Designing a minibinder for Mini-ribonuclease 3

The target is Mini-ribonuclease 3 from Paenibacillus paeoniae: MRPIEENGGVPIGYNPLALHAPPLKTGLINPVVLAYMGDAVFELLVRQYLISLPNNKSHHMHKEATKWVSAKAQRELLERWQPHLTEEEADIARRGRNTKSGSPPKNADPADYRMATALECLVGYLYFEGRLERIGELFHIALSGRK

The starting binder has 94 residues: HPPSPAQREAREGLRELAEKVEAAIRNLREKIREEGGTSPAAPDAAEAVIVAYRYYRQAYKDLLADFDDTGFNDDARELLREFHEALREYREAQ

Predicted complex (target, then binder):
Amino acid sequence: MRPIEENGGVPIGYNPLALHAPPLKTGLINPVVLAYMGDAVFELLVRQYLISLPNNKSHHMHKEATKWVSAKAQRELLERWQPHLTEEEADIARRGRNTKSGSPPKNADPADYRMATALECLVGYLYFEGRLERIGELFHIALSGRK
Amino acid sequence: HPPSPAQREAREGLRELAEKVEAAIRNLREKIREEGGTSPAAPDAAEAVIVAYRYYRQAYKDLLADFDDTGFNDDARELLREFHEALREYREAQ
């Protein structure tokens, strides 16, 4: 990977994990694709957090991680993020919520799935924009409100 | 111990979603073979694969969260592999 040339310092939005450029500008990427990436990024943050705790046995961490990533949990988290989002971020989350629906599980609450998609779309957007500090700020809100 | 009625229903729903992912993958592969992936239908088919997979993925996570049910871990890993392979085929055809 070729290093980015400096413009008076470290590039704003640098992402050392960005090994493969997306094919489009981030705002043009299908929200479903953004959510696909955001699922992975959000789970990375959850697992990283759980590993940092004293009780980090593999089975316990896996079970605890699912309590963060369920559709219901992600809906509740996005609602807590809402007052902290910029207009841009709120627009991205709305686009994720409004994506074309497939065939959801028979007994799933469709609103939970749409809101989980909104959260993941926002996270994926920020990741491709290289706004890793912003993702951390939002994740911190999740940590502060646990319990 | 035998699963509750709710757990059995969740398991059945997950199997149905896996079948939808596999069907979407088969359709994408068919569109890729048409005109070498330049068909106007290929991007829509790729999107459909992603949508179907996301529903499967969420239902799988919910099964773990709601029932602590790890019985589909191997199935989920294999479906993820198939999903990635299908998308790789699509990108290479573009």

The site on the target includes a hydrophobic patch at V32, V33 and Y36, the acidic residues D39, E43 and E120, a stretch from T66 to A71, and a loop from K100 to N107, with Y113 close by. The binder lays its second helix across this surface, with its first and third helices touching the edges. All structures and binding effects here are model predictions, and experiments might tell a different story.

Step 1. E30A leaves predicted affinity essentially unchanged. This position in the binder's first helix has no steady contact with the target as either glutamate or alanine. Elsewhere, binder Y55 picks up a hydrogen bond to target S101, to no evident benefit. The starting design remains the running best.

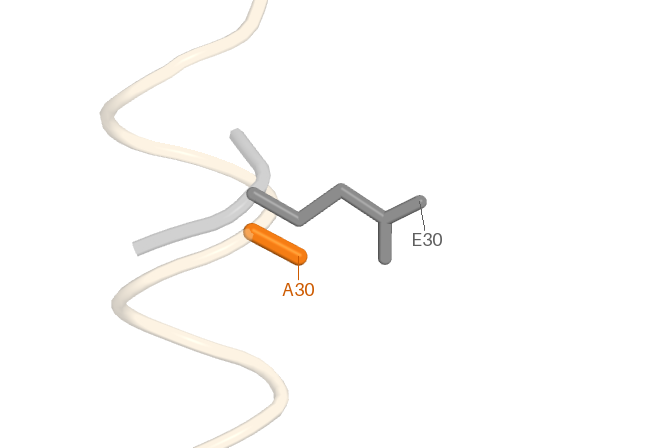
The E30A site, with no target residue near enough to draw; close-ups show the old side chain in gray, the new one in orange and target residues in blue. Each close-up shows one of several predicted models, with close polar atoms joined by dashes; the text follows the consensus of the predictions, so the two can differ.

Step 2. Q58R is predicted to be tolerated, with no real gain. In the second helix, the glutamine hydrogen-bonds to the backbone of target V69 and rests against A71 and Y113. Arginine keeps all this and adds a hydrogen bond to target Q74 and a salt bridge to E120. The cost of confining a long, charged side chain may offset those additions. Q58 stays.

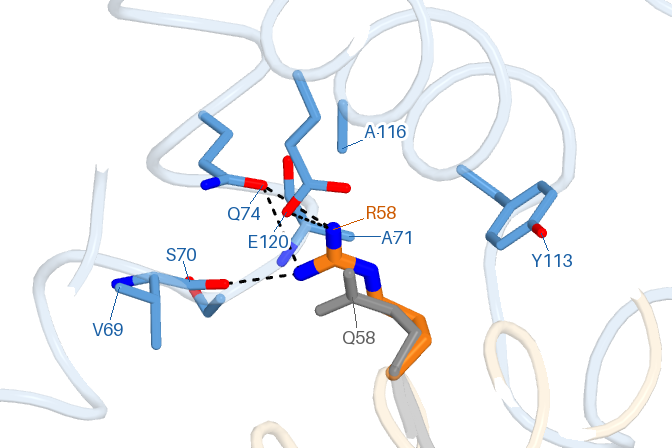
Q58R with target V69, A71, Q74, Y113 and E120.

Step 3. I50Y is predicted to strengthen binding greatly. From the second helix, isoleucine reaches only target V32, while tyrosine spreads across V32, V33 and Y36. The broad ring probably helps by covering more of this hydrophobic patch. Binder R54 also shifts from target A35 to V32, and the backbone of binder A59 gains a hydrogen bond to target Y113. This design becomes the running best.

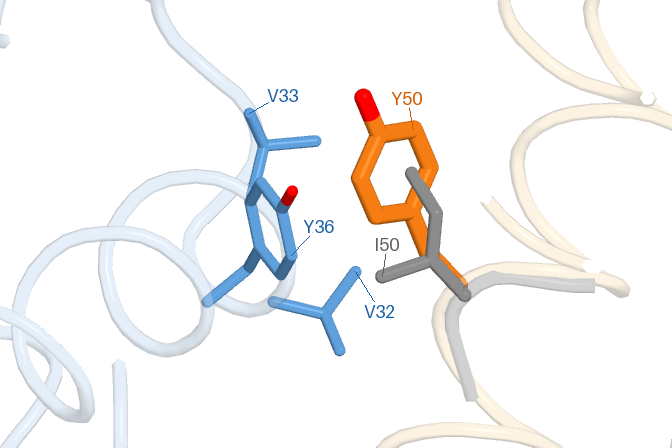
I50Y with target V32, V33 and Y36.

Step 4. With D62N, predicted affinity decreases sharply. The aspartate, in the second helix, hydrogen-bonds to the backbone of target A71. Asparagine keeps that bond and adds one to target Y113, so the contacts do not explain the loss. The missing charge may matter, since a carboxylate generally accepts hydrogen bonds more strongly than an amide. D62 is retained.

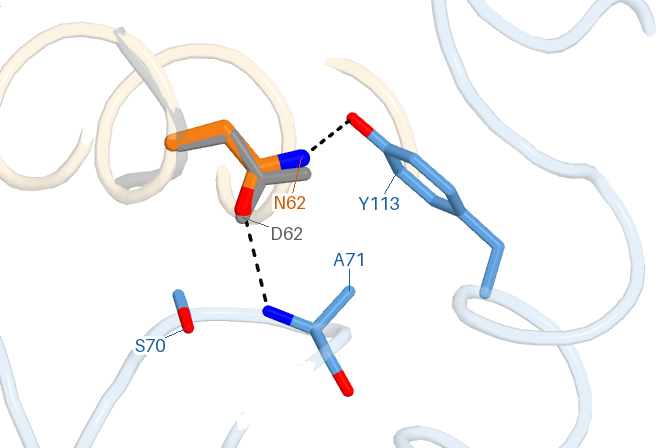
D62N with target S70, A71 and Y113.

Step 5. E47I/K61R/F83Y is a far poorer predicted binder, and no reliable placement on the target emerges. In the running best, binder E47 hydrogen-bonds to target N30 and pairs with K100, binder K61 forms salt bridges to target D39 and E120, and binder F83, in the third helix, lies against target Y36. Isoleucine cannot supply the polar contacts of E47, but any of the edits could be responsible. None is kept.

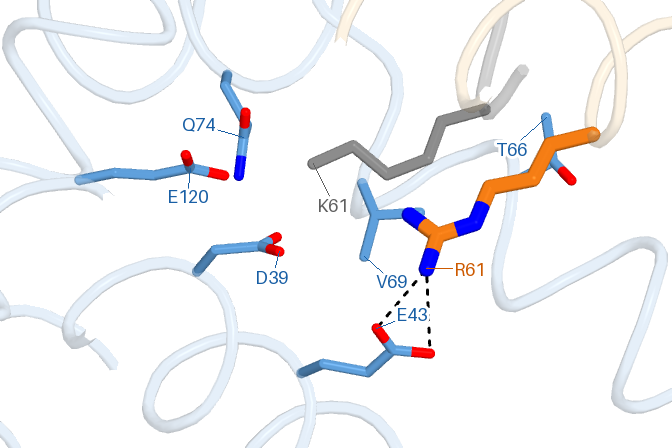
K61R with target D39, E43, V69 and E120.

Step 6. R54E is predicted to weaken binding. The arginine, in the second helix, leans on target V32 and forms a salt bridge with E120. Glutamate finds a hydrogen bond to target T117 but brings negative charge close to E120, likely turning attraction into repulsion. Binder Q58 also loses its hold on target V69 and A71. The arginine stays.

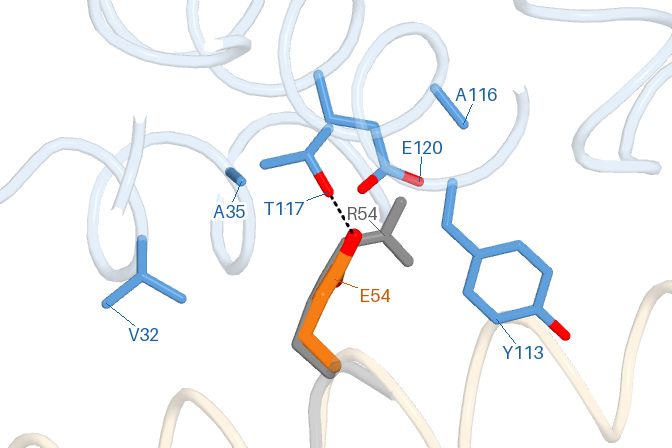
R54E with target V32, T117 and E120.

Step 7. E47A/R54H/F83D underperforms badly in silico. Binder A47 no longer reaches target N30 or K100, and binder D83 gives up the contact with target Y36. The histidine at 54 touches target V32 and hydrogen-bonds to T117, but lacks the salt bridge to E120. Binder Y53 settles against target Y36 without rescuing the design. The blame cannot be divided among these edits, and all are dropped.

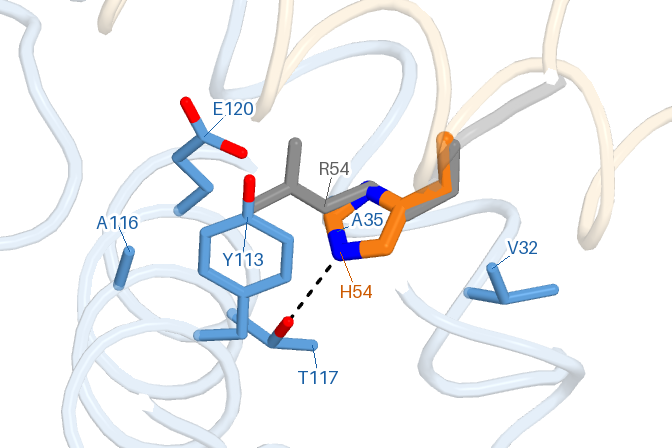
R54H with target V32, T117 and E120.

Step 8. V51I/T70E/E82R is predicted to be advantageous. In the second helix, I51 meets target V32 and K100 just as valine does, perhaps filling the space more snugly. Binder E70, in a loop, only grazes target H62, and position 82 in the third helix has no steady contact before or after. Binder E9 trades packing against target N107 for a hydrogen bond to it. No single edit can be credited, and all three enter the running best.

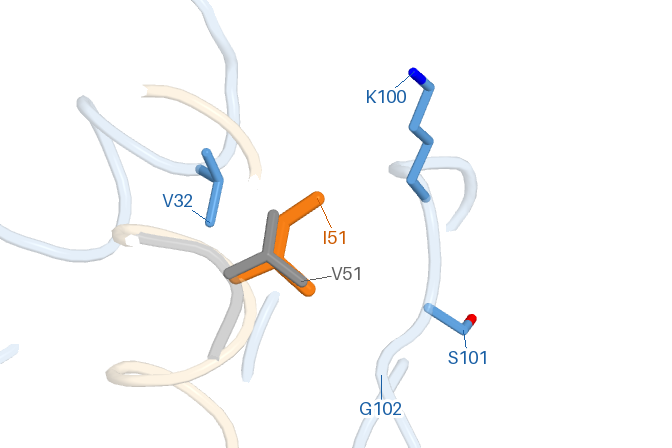
V51I with target V32, K100, S101 and G102.

Step 9. E9V/Y50I/L64R is predicted to be very damaging. Valine loses the first helix's hydrogen bond to target N107, and isoleucine at 50 retreats from target V33 and Y36. In the second helix, R64 exchanges leucine's contact with target T66 for a salt bridge to E43, but also sits near the like charge of target R47. Given step 3, losing the tyrosine is a likely contributor. The running best is unchanged.

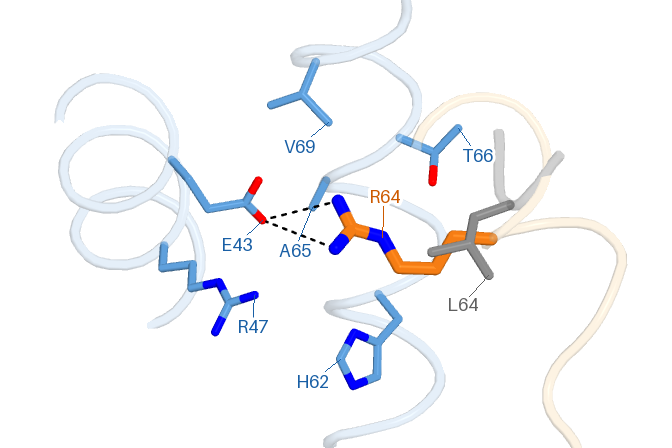
L64R with target E43, R47 and T66.

Step 10. D62N, now made on the updated running best, is again predicted to weaken binding severely. Both side chains hydrogen-bond to target Y113 and the A71 backbone, although asparagine loses the contact with S70. Nearby, binder R54, Q58 and A59 lose hydrogen bonds, while binder K61 gains one. The repeated result suggests that the carboxylate matters more than these similar-looking contacts imply, and D62 stays.

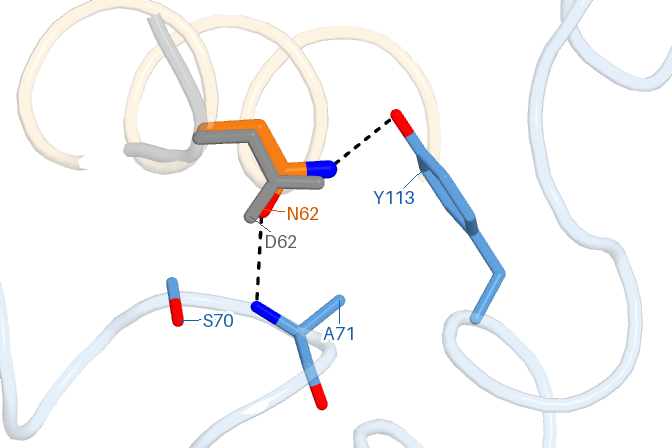
D62N with target S70, A71 and Y113.

Step 11. Predicted affinity decreases with E9D/Y53T/D68L. The shorter aspartate at 9 loses the hydrogen bond to target N107. Position 53 has no steady target contact either way, though removing a ring could disturb the binder's own packing. In the loop, D68 only brushes target H59 and K63, whereas leucine rests on target H62. The cause is unresolved, and the edits are discarded.

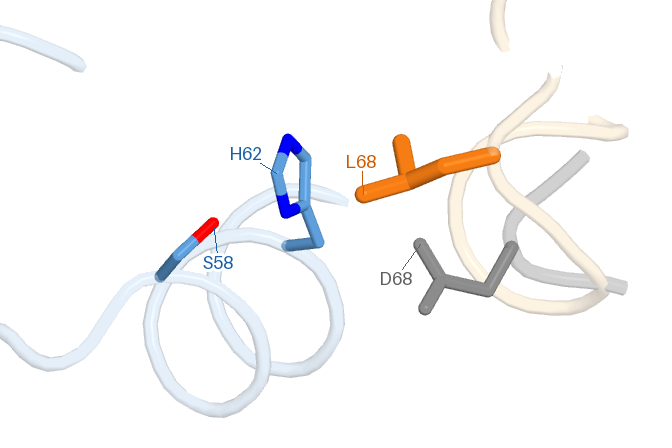
D68L with target S58 and H62, with the old binder laid onto the new pose.

Step 12. Y50I on its own gives a much poorer predicted binder. Isoleucine holds on to target V32 but leaves V33 and Y36, and binder E47 and A59 lose their packing against target K100 and P105, respectively. This mirrors step 3 and supports the idea that the ring's wider coverage is valuable. It could also account for much of the loss in step 9. Y50 remains.

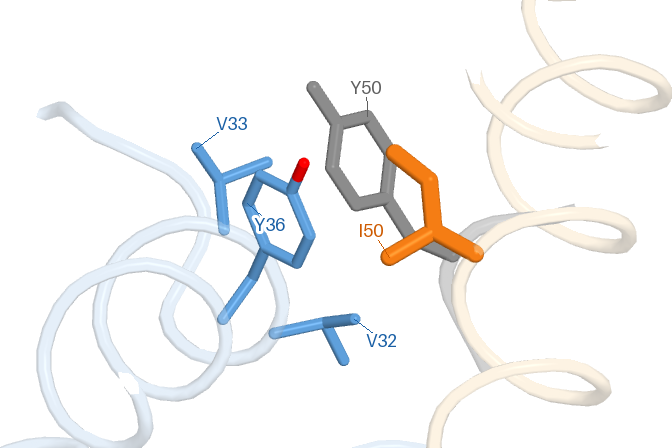
Y50I with target V32, V33 and Y36.

Step 13. Y55W/R57Q/D68V underperforms by a wide margin in silico. Binder Y55, in the second helix, nestles along target S101 to P104 and hydrogen-bonds to the G102 backbone. The bulkier tryptophan bonds to the S101 backbone instead and shifts toward P105 and A108. Binder Q57 replaces salt bridges to target D39 and E43 with a hydrogen bond to D39, while binder V68 meets target H59 and H62. The altered loop fit and the lost charge are both plausible causes, and nothing is carried forward.

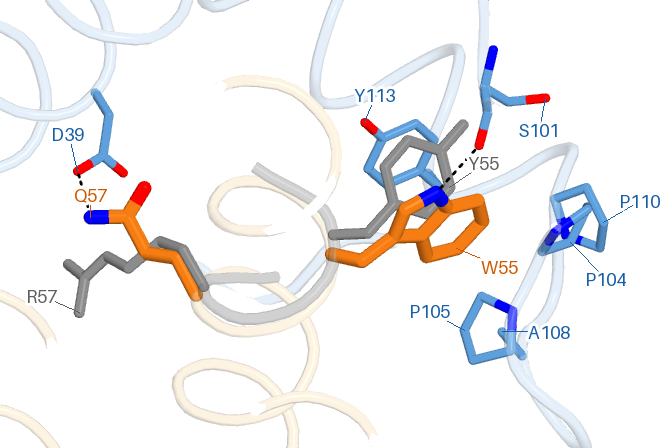
Y55W and R57Q with target D39, S101, P104, P105, A108 and Y113.

Step 14. K61Y is predicted to be highly damaging, leaving no trustworthy bound arrangement. From the second helix, lysine runs past target V69 to pair with D39 and E120, which a bulky, neutral ring cannot do. The design with arginine here also fares badly in step 5, so size may matter alongside charge, although other edits cloud that comparison. K61 is kept.

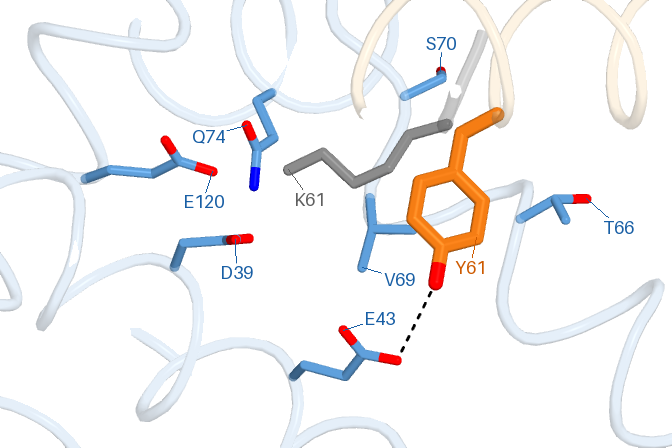
K61Y with target D39, E43, V69 and E120.

Step 15. For I51L/D62E/F83D, predicted affinity decreases steeply. Leucine at 51 leaves target V32 and K100 for G102. Glutamate at 62 keeps the charge and the contacts with target S70 and A71, but loses the hydrogen bond to Y113. Binder D83 scarcely reaches target Y36. Even the conservative swaps alter contacts, though their separate costs are unknown. The running best stands.

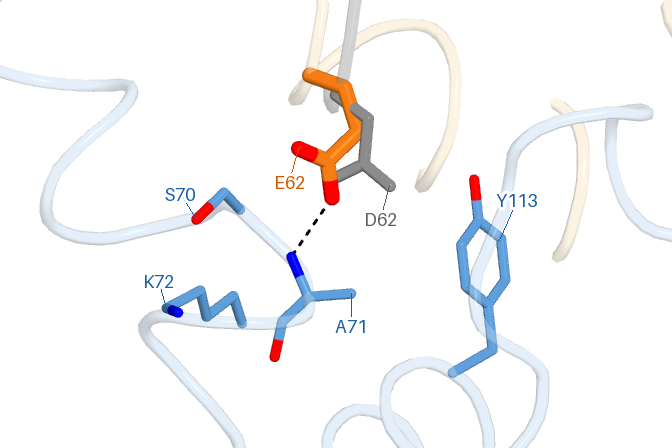
D62E with target S70, A71 and Y113.

Step 16. L17F/Y50V/H84I is a far poorer predicted binder, with no dependable docked structure. The edits replace binder L17, which reaches target P105 from the first helix, Y50, which covers the hydrophobic patch, and H84, which hydrogen-bonds to target Y36 from the third helix. Valine is even smaller than isoleucine, making position 50 a suspect, but the other edits may contribute. All are set aside.

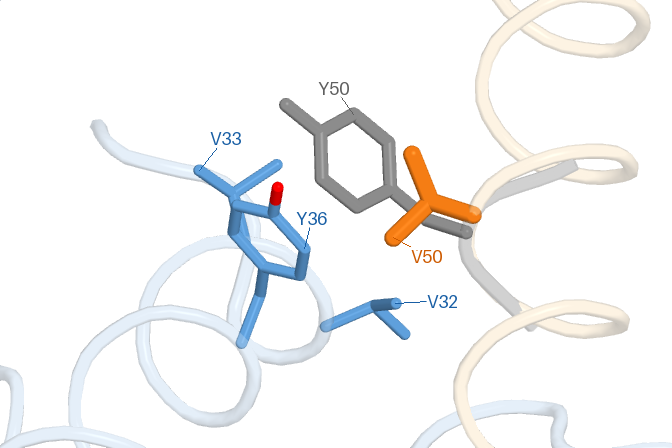
Y50V with target V32, V33 and Y36.

Step 17. L64Y is predicted to be tolerated, performing about as well as the running best. Tyrosine gives up leucine's contact with target T66, lies against target E43, A65 and V69, and hydrogen-bonds to E43. There seems to be room for a ring here, but the new contacts bring no net benefit, so leucine stays.

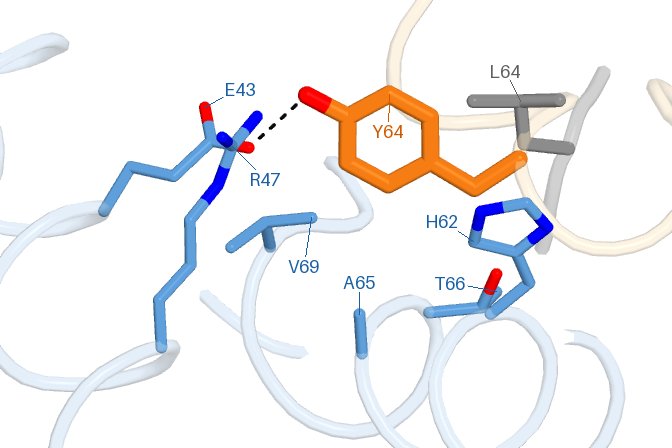
L64Y with target E43, A65, T66 and V69.

Step 18. E35F outperforms the running best in silico. Neither side chain at this binder loop position makes steady contact with the target. Elsewhere, binder E9 loses its hydrogen bond to target N107 and binder D62 its contact with target S70. The contacts do not explain the gain, which might come from a change in the binder's own conformation or overall charge. The edit is kept.

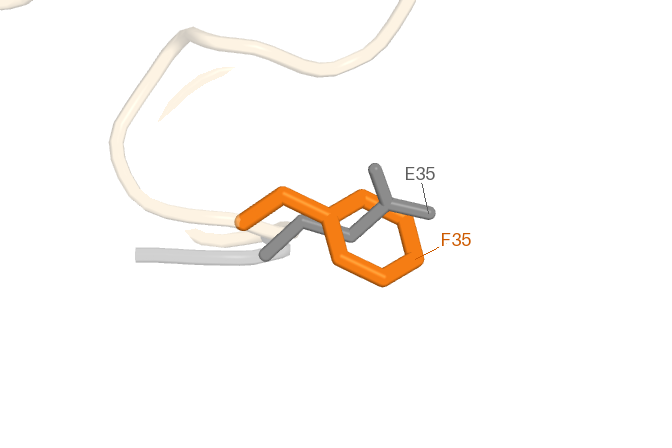
The E35F site, with no target residue near enough to draw.

The best design overall carries E35F/I50Y/V51I/T70E/E82R. It is a far better predicted binder than the start, and its interface is modelled with confidence.

Its sequence is: HPPSPAQREAREGLRELAEKVEAAIRNLREKIREFGGTSPAAPDAAEAVYIAYRYYRQAYKDLLADFDDEGFNDDARELLRRFHEALREYREAQ

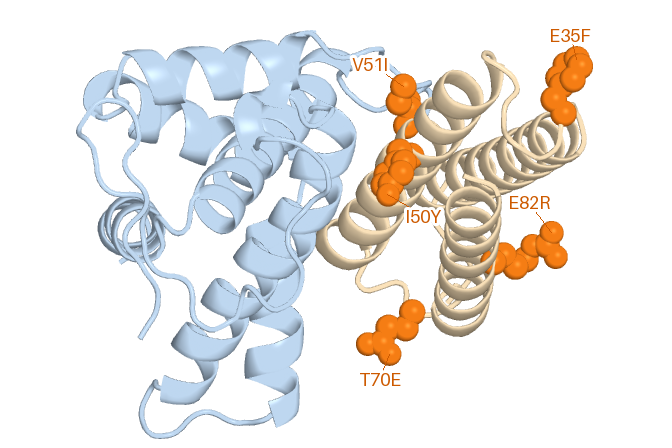
The final complex, with the target in pale blue, the binder in pale orange and side chains that differ from the start as orange spheres.

The predictions favor a binder whose second helix combines hydrophobic coverage with well-placed charges. The clearest preferences come from single edits: tyrosine at binder position 50 to span target V32, V33 and Y36, arginine at 54 facing target E120, lysine at 61 between target D39 and E120, and aspartate at 62 beside target A71 and Y113.

Other preferences are less certain because they rest on combined edits. They include an acid at binder position 47 for target N30 and K100, isoleucine at 51 against target V32, tyrosine at 55 along the target loop, and arginine at 57 for target D39 and E43. At the edges, binder L17 meets target P105, and binder F83 and H84 meet target Y36. Positions 58 and 64 each accept a larger residue without predicted gain, while phenylalanine at 35 is favored for reasons the interface does not reveal.

The predictions argue against shrinking binder residue 50, putting an acid at 54, placing a neutral ring at 61, or turning the aspartate at 62 into an amide. Against this target, extra hydrogen bonds and salt bridges do not by themselves make a better predicted binder.